The target is a type II toxin-antitoxin system RelE/ParE family toxin from Flavobacteriaceae.

Target sequence: MVRTIRWTSRADRIFTEILEFYYRSTKSKSYSRKLNREIDEVLELIKIYPFLGMPSDVAYTRVFVSGHFKIFYEVKPDEIVVQLVWDTRQDPEKFPLT

Starting antibody Fv, with heavy (H:) and light (L:) chains each numbered sequentially: VH: EVQLVESGGGLIQPGGSLRLSCAASGFTFNDGKMSWVRQAPGKGLEWVSVIDGDGDTDYADSVKGRFTISRDNSKNTLYLQMSSLRAEDTAVYYCARDEAAIMVYWGQGTMVTVSS VL: DIQMTQSPFTLSASVGDRVTITCRASQSTTSLFNWYQQKPGKAPKLLIYAIRGLQSGVPSRFSGSESGTDFTLTISSLQPEDFATYYCQQKYGWTYTFGQGTKVEIK

Structure prediction before any mutation:
Amino acid sequence: MVRTIRWTSRADRIFTEILEFYYRSTKSKSYSRKLNREIDEVLELIKIYPFLGMPSDVAYTRVFVSGHFKIFYEVKPDEIVVQLVWDTRQDPEKFPLT
Amino acid sequence: EVQLVESGGGLIQPGGSLRLSCAASGFTFNDGKMSWVRQAPGKGLEWVSVIDGDGDTDYADSVKGRFTISRDNSKNTLYLQMSSLRAEDTAVYYCARDEAAIMVYWGQGTMVTVSS
Amino acid sequence: DIQMTQSPFTLSASVGDRVTITCRASQSTTSLFNWYQQKPGKAPKLLIYAIRGLQSGVPSRFSGSESGTDFTLTISSLQPEDFATYYCQQKYGWTYTFGQGTKVEIK
Repeated sequence: MVRTIRWTSRADRIFTEILEFYYRSTKSKSYSRKLNREIDEVLELIKIYPFLGMPSDVAYTRVFVSGHFKIFYEVKPDEIVVQLVWDTRQDPEKFPLT
Repeated sequence: EVQLVESGGGLIQPGGSLRLSCAASGFTFNDGKMSWVRQAPGKGLEWVSVIDGDGDTDYADSVKGRFTISRDNSKNTLYLQMSSLRAEDTAVYYCARDEAAIMVYWGQGTMVTVSS
Repeated sequence: DIQMTQSPFTLSASVGDRVTITCRASQSTTSLFNWYQQKPGKAPKLLIYAIRGLQSGVPSRFSGSESGTDFTLTISSLQPEDFATYYCQQKYGWTYTFGQGTKVEIK
């Protein structure tokens, strides 16, 4: 059974802010397009192999590491729920998951 | 059945140019990411370049500025245009289907020898 | 320049042995870490993707794991067809890096 990808409102907002940050800082869409494509490719892999990410400190949430980014996700019967895409270069005190 | 067939290798002098081709069949080529990987005789694998379905490219530092990866989706063909060739470019060149930086399928390779 | 230190460079083993090959990354850990097998005169073949995923058609005696910055390929009981060279590979940024390879030879 093929799972769908669902982004929480928080995950979608935070990832959008990451993409906008790189657009503003580089004055180009190139980095943001590459990052978006990389995250999409990883999520497609996770749909096929949901348990490739490691268990995390966040309940029911697994983490897959791609470069400087961590993808926090939950595996449900019909879907993969993206909880956060975290840039590990950010202040750890701003980490939004408990 | 997935098949990747490289061609265009041969003997070339330093400073010369050569174009490699990779004919693909057995999968949807148009949106697939493709890479070139090379292997010098008796040596390990070295990634060379990647092109994605949108035509965005990246290159290893060792070839940046001298090699150009491209694709022709109407012919299901990947290309590597090599220029300013050096002795250290001597290698078997493989094309590979690249899924999230995973080289899932590989061609047989084509030999490039750069020698005076 | 991102380097991976693959060890050992050469390994002698007998059929039935448990074989362990290690790659140590010079940078932060990643989940995009793969293993390939190559026999002489042949193209490489994917064995393990994303640290522990077993490629279709690869025997279950092959497994992958990680500890810190060390990534390990294990062959639980070496078979005659497993004498080959093995390469690790990772993605860092937008580029890819292979280890130098480990040749597994018959003892």

All structures and outcomes here come from computation, not from experiment.

## Step 1: L:Y92F

Problem: Our budget covers only variants predicted to bind better. Does L:Y92F qualify?

Solution: It doesn't; predicted binding is flat. In CDR-L3, L:Tyr92 only grazes target His68, and phenylalanine finds no lasting contact. The hydroxyl seems to contribute little, and the parent stays.

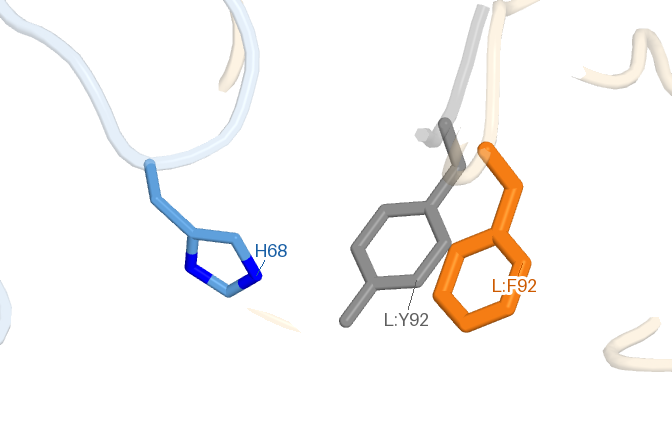
L:Y92F beside target His68, with the old side chain gray, the new one orange and the target blue. Dashes in these pictures mark polar contacts in a single prediction; the text goes by what most predictions agree on, which may be fewer bonds.

## Step 2: H:T57W

Problem: Does H:T57W represent an improvement in modelled binding?

Solution: No, a regression, so we keep the parent. Threonine and tryptophan alike merely brush target Lys34 from CDR-H2, and the contacts do not explain the loss.

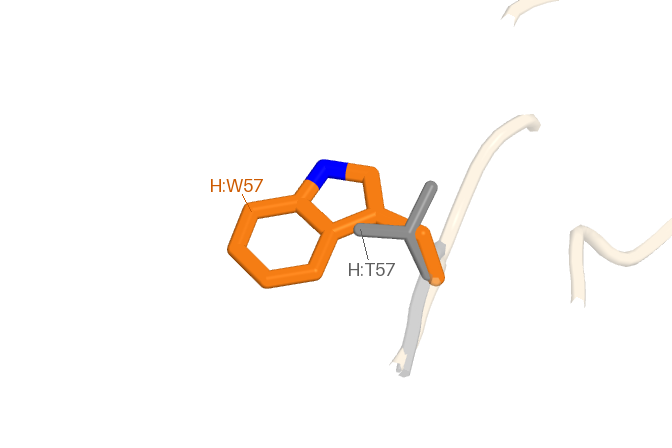
H:T57W, with the old binder laid onto the new pose and no target residue near enough to draw.

## Step 3: H:D58G

Problem: In which direction, if any, does H:D58G move computed binding?

Solution: Downward. H:Asp58 in CDR-H2 forms a salt bridge with target Lys34, and glycine has no side chain to offer. Losing that charge pair is the likely cost, and the aspartate stays.

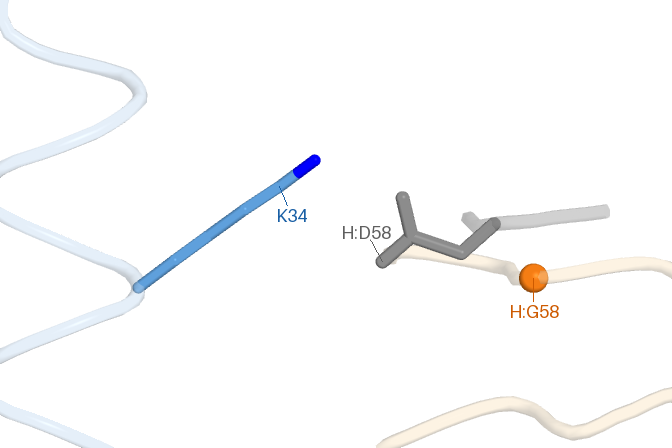
H:D58G beside target Lys34.

## Step 4: L:A50K

Problem: Would you say L:A50K pushes predicted affinity up or down?

Solution: Down, and by a lot. L:Ala50 in CDR-L2 rests against target Phe64. A long, charged lysine may not fit this hydrophobic spot, but the variant cannot be placed reliably on the target, so that remains a guess. We keep alanine.

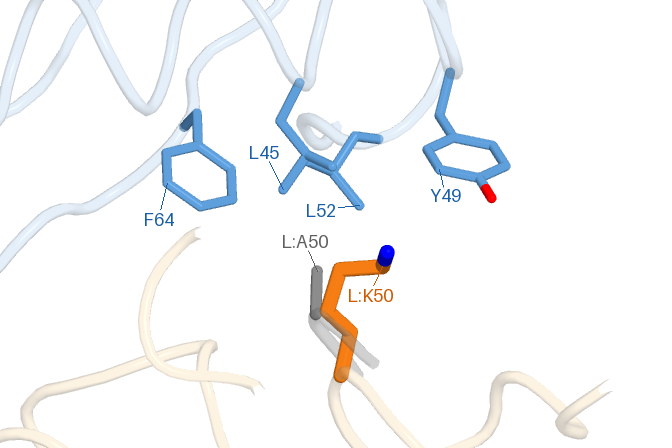
L:A50K with target Leu45, Tyr49, Leu52 and Phe64.

## Step 5: L:G93L

Problem: How is modelled binding affected by L:G93L?

Solution: Positively, and this variant becomes the parent. L:Gly93 in CDR-L3 has no stable contact, whereas leucine lies against target Gly67 and Phe69. Covering that surface with a nonpolar side chain plausibly supplies the gain.

Other contacts shift too. H:Asp56 replaces H:Asp54 in packing against target Arg37, and L:Tyr92 meets target Gly67. Meanwhile L:Ala50 leaves target Phe64, and L:Arg52 loses its hydrogen bond to the backbone of target Leu52.

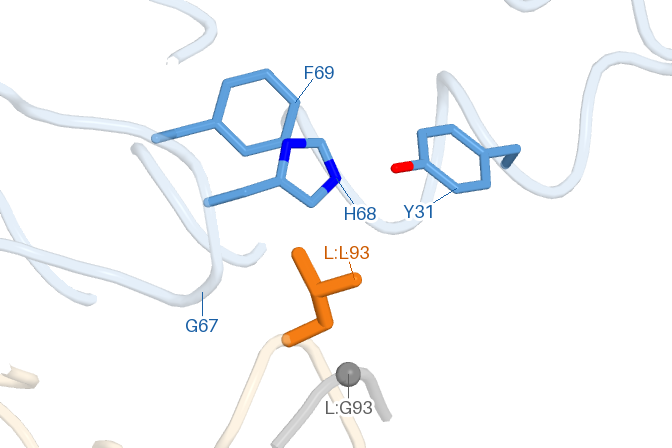
L:G93L with target Tyr31, Gly67, His68 and Phe69.

## Step 6: L:S31F

Problem: Is the L:S31F variant expected to bind more tightly than the parent?

Solution: No, less tightly. L:Ser31 in CDR-L1 sits against Phe64 and Val65 on a target strand, hydrogen bonding to the Val65 backbone through both its own backbone and its hydroxyl. Phenylalanine adds contact with target Met54 but cannot make the side-chain bond. That appears a poor trade, and serine stays.

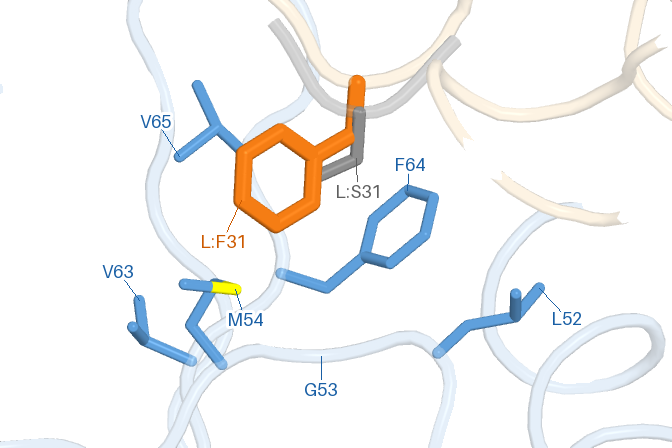
L:S31F with target Met54, Phe64, Val65 and their neighbours.

## Step 7: L:L32I

Problem: If we can afford only predicted gains, does L:L32I make the cut?

Solution: It doesn't; predicted binding goes down. Both isomers touch target Phe64 from CDR-L1, but L:Leu93 loses target Phe69, even as L:Arg52 regains its bond to target Leu52. Branching nearer the backbone may disturb the neighbouring packing. We keep leucine.

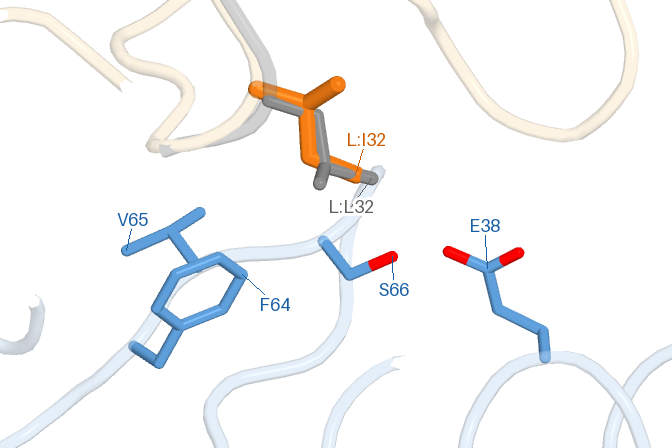
L:L32I with target Glu38, Phe64, Val65 and Ser66.

## Step 8: L:Y49F

Problem: Is L:Y49F an improvement in computed binding?

Solution: Yes, an improvement, and it is carried forward. In the parent, framework residue L:Tyr49 leans on target Tyr49; phenylalanine reaches target Leu52 as well. Three contacts also return: L:Leu32 with target Ser66, L:Ala50 with target Phe64, and L:Arg52 with the backbone of target Leu52. Dropping the hydroxyl probably lets the ring settle better into this hydrophobic patch.

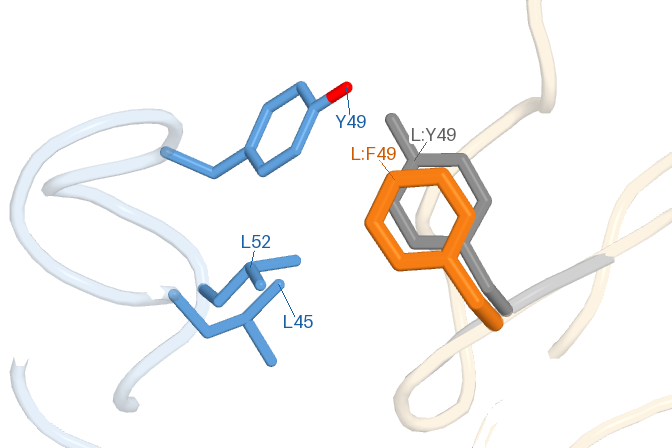
L:Y49F with target Leu45, Tyr49 and Leu52.

## Step 9: L:S31N

Problem: Which way does predicted binding move with L:S31N?

Solution: There is no clear change, so the parent stands. Asparagine keeps both hydrogen bonds to target Val65 but no longer packs against it, and L:Leu32 slips off target Ser66. Preserving the side-chain bond may be why asparagine is tolerated where phenylalanine is not.

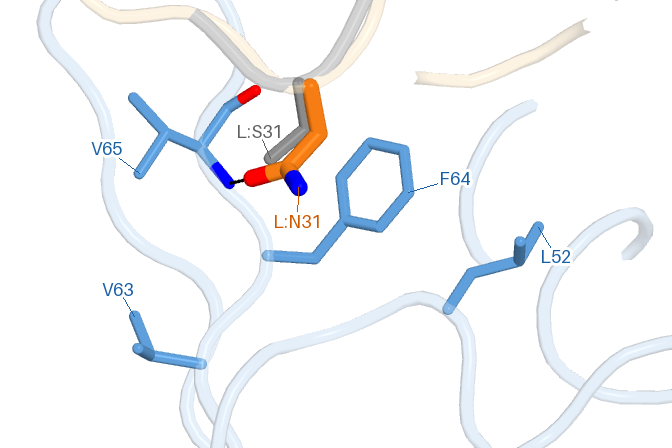
L:S31N with target Leu52, Val63, Phe64 and Val65.

## Step 10: L:Y92F

Problem: On the present parent, do you think L:Y92F pushes modelled affinity up or down?

Solution: Neither, it seems. L:Tyr92 now contacts target Gly67. Phenylalanine adds target His68, but L:Leu93 loses target Phe69, and the two changes may cancel. Tyrosine stays.

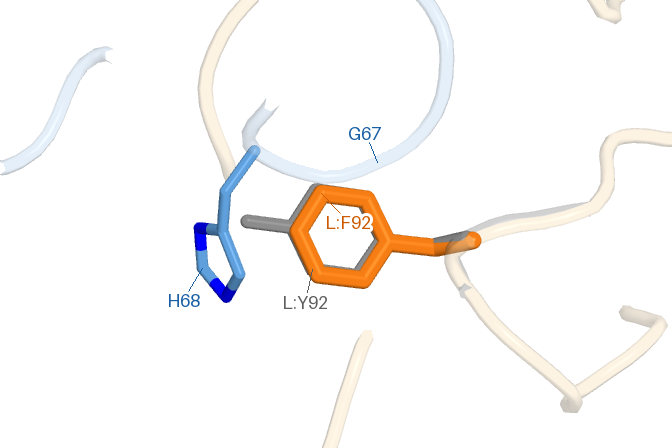
L:Y92F with target Gly67 and His68.

## Step 11: H:A100L

Problem: What does H:A100L do to predicted binding?

Solution: It improves it, giving us a new parent. H:Ala100 in CDR-H3 reaches only Glu41 on the target helix. Leucine spans target Glu41, Val42 and Leu45, and its backbone hydrogen bonds to Glu41. This broader hold apparently outweighs two lost contacts, L:Leu32 with target Ser66 and L:Leu93 with target His68.

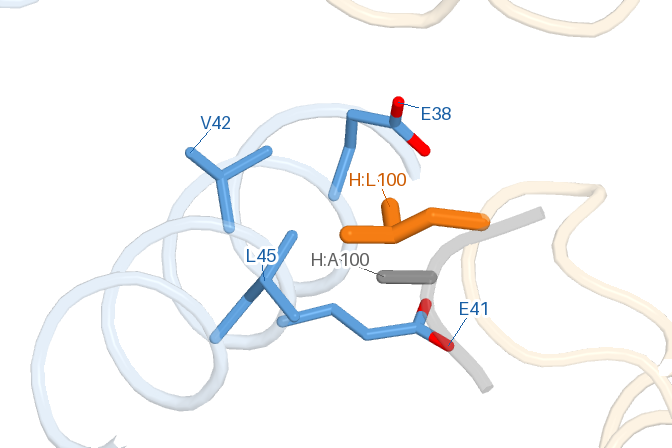
H:A100L with target Glu38, Glu41, Val42 and Leu45.

## Step 12: L:R52L

Problem: Is the L:R52L variant computed to bind more tightly than the parent?

Solution: No, about as tightly. L:Arg52 in CDR-L2 touches target Met54 and hydrogen bonds to the backbone of target Leu52. Leucine gives up the bond but nestles against both residues, seemingly an even exchange. Arginine remains.

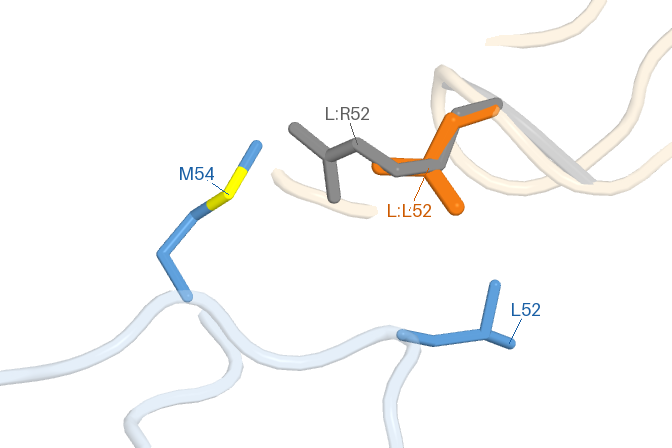
L:R52L with target Leu52 and Met54.

## Step 13: L:Y92T

Problem: Does L:Y92T earn a place in a budget reserved for better predicted binders?

Solution: It doesn't; predicted binding is level. L:Tyr92 now rests on target Gly67 and His68, while the shorter threonine scarcely reaches Gly67.

The heavy chain shifts as well. H:Asp31 and H:Asp52 gain contacts with target Arg37, H:Asp56 trades its bridge to that arginine for a hydrogen bond to target Ser30, and H:Leu100 loses packing against target Glu41 and Val42. Gains and losses may balance.

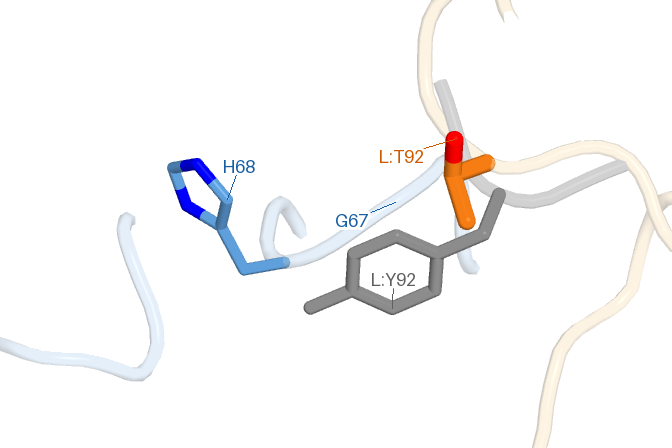
L:Y92T with target Gly67 and His68.

## Step 14: L:Y92H

Problem: Does L:Y92H improve modelled binding?

Solution: No; it is neither better nor worse, and the parent is unchanged. Histidine keeps target Gly67 and lets go of target His68. With phenylalanine and threonine also tolerated, this side chain seems to carry little of the interface.

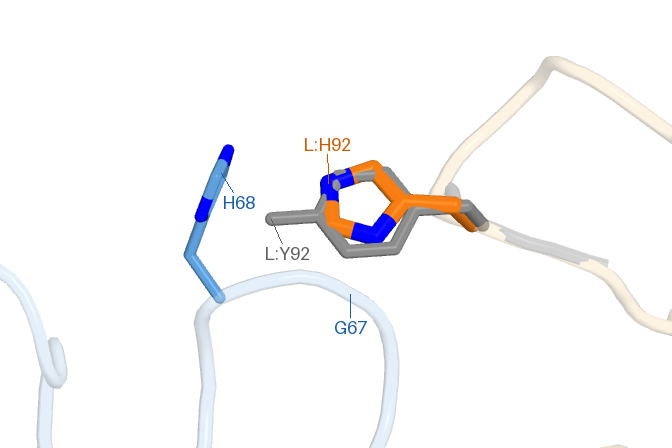
L:Y92H with target Gly67 and His68.

## Step 15: H:L100N

Problem: For H:L100N, what is the direction of any change in computed binding?

Solution: Downward, so leucine stays. Asparagine still touches target Glu41 but loses the backbone hydrogen bond to it, along with target Val42 and Leu45. L:Leu93 regains target His68. A short polar side chain is probably a poor partner for those two hydrophobic helix residues.

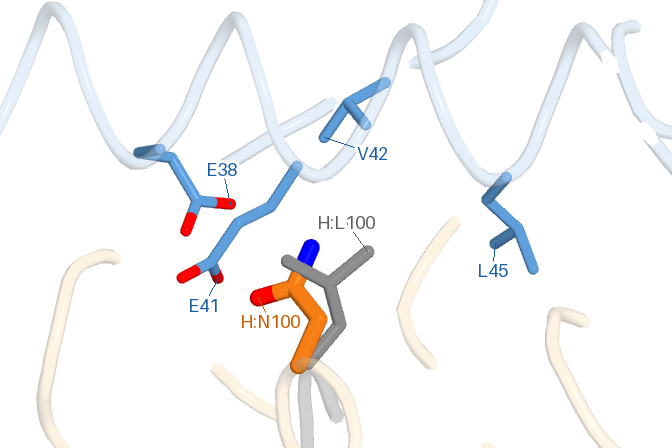
H:L100N with target Glu38, Glu41, Val42 and Leu45.

## Step 16: L:S31N

Problem: With H:Leu100 in place, does L:S31N push predicted affinity up or down?

Solution: In neither direction. Asparagine again keeps both hydrogen bonds to target Val65 while losing the packing against it, and this time L:Ala50 parts from target Phe64. The bonds look like the important feature here. We keep serine.

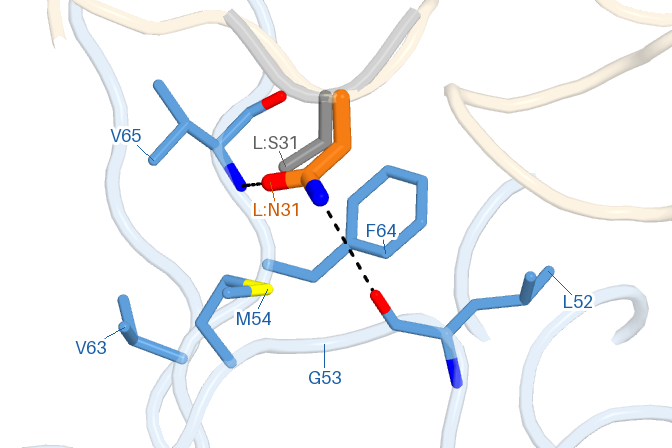
L:S31N with target Met54, Phe64, Val65 and their neighbours.

## Step 17: H:D54F

Problem: How is expected binding affected by H:D54F?

Solution: It isn't, really, and the parent stands. H:Asp54 in CDR-H2 both lies against target Arg37 and forms a salt bridge with it; phenylalanine retains only the packing. H:Asp52 and H:Asp56 also pair with that arginine, which may make this bridge dispensable.

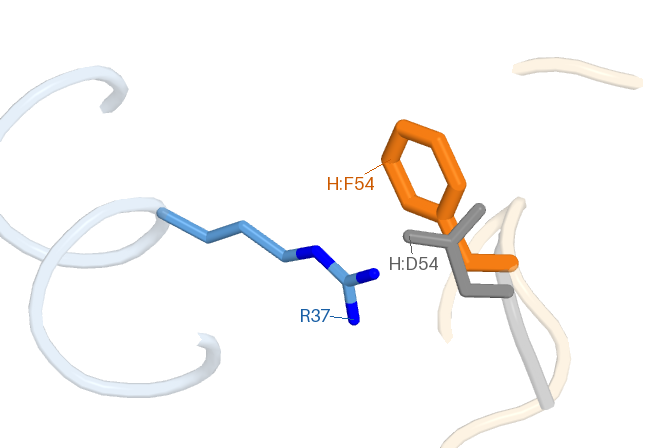
H:D54F beside target Arg37.

## Step 18: H:L100Q

Problem: Is the H:L100Q variant predicted to bind more tightly than the parent?

Solution: No, about as tightly, so leucine remains. Glutamine leaves target Glu41 and Val42, keeps Leu45, and adds Glu44 and Ile48. H:Asp31, H:Asp52 and H:Asp56 rearrange as in step 13. Since glutamine is polar too, what asparagine and alanine lack may be the reach to target Leu45.

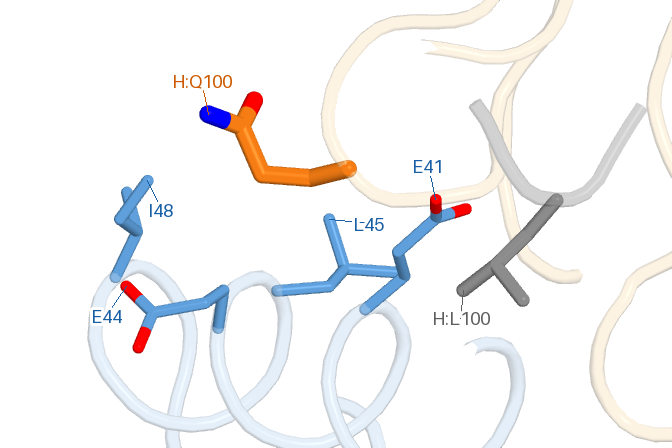
H:L100Q with target Glu41, Glu44, Leu45 and Ile48, the old binder laid onto the new pose.

## What the target wants

The best design carries H:A100L/L:Y49F/L:G93L and is predicted to bind far better than the start, with a confidently modelled interface.

Final sequence: VH: EVQLVESGGGLIQPGGSLRLSCAASGFTFNDGKMSWVRQAPGKGLEWVSVIDGDGDTDYADSVKGRFTISRDNSKNTLYLQMSSLRAEDTAVYYCARDELAIMVYWGQGTMVTVSS VL: DIQMTQSPFTLSASVGDRVTITCRASQSTTSLFNWYQQKPGKAPKLLIFAIRGLQSGVPSRFSGSESGTDFTLTISSLQPEDFATYYCQQKYLWTYTFGQGTKVEIK

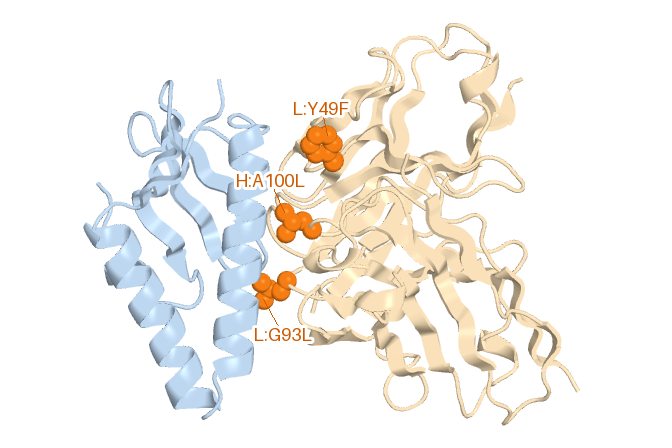
The final complex, target pale blue and binder pale orange, with the side chains of H:A100L/L:Y49F/L:G93L as orange spheres.

The predictions favor nonpolar packing at three places: L:Leu93 against target Gly67 and Phe69, L:Phe49 against target Tyr49 and Leu52, and H:Leu100 along the helix to target Leu45. At the last of these, glutamine serves about equally well.

Around target Phe64 and Val65, they favor a close fit: a small L:Ala50, L:Leu32 over its isomer, and a compact hydrogen-bonding side chain at L:31, either serine or asparagine. L:92 accepts varied side chains, and L:52 tolerates leucine.

Charge pairs complete the modelled interface. H:Asp58 with target Lys34 appears worth keeping, while H:Asp54, one of three aspartates at target Arg37, can give way to phenylalanine. H:Lys33 and L:Lys91 pair with target Glu41 and Glu38 respectively, but go untested, as does the packing of H:Ile102 and L:Trp94.

The predictions disfavor lysine at L:50 most of all, and also phenylalanine at L:31, isoleucine at L:32, tryptophan at H:57, glycine at H:58 and asparagine at H:100.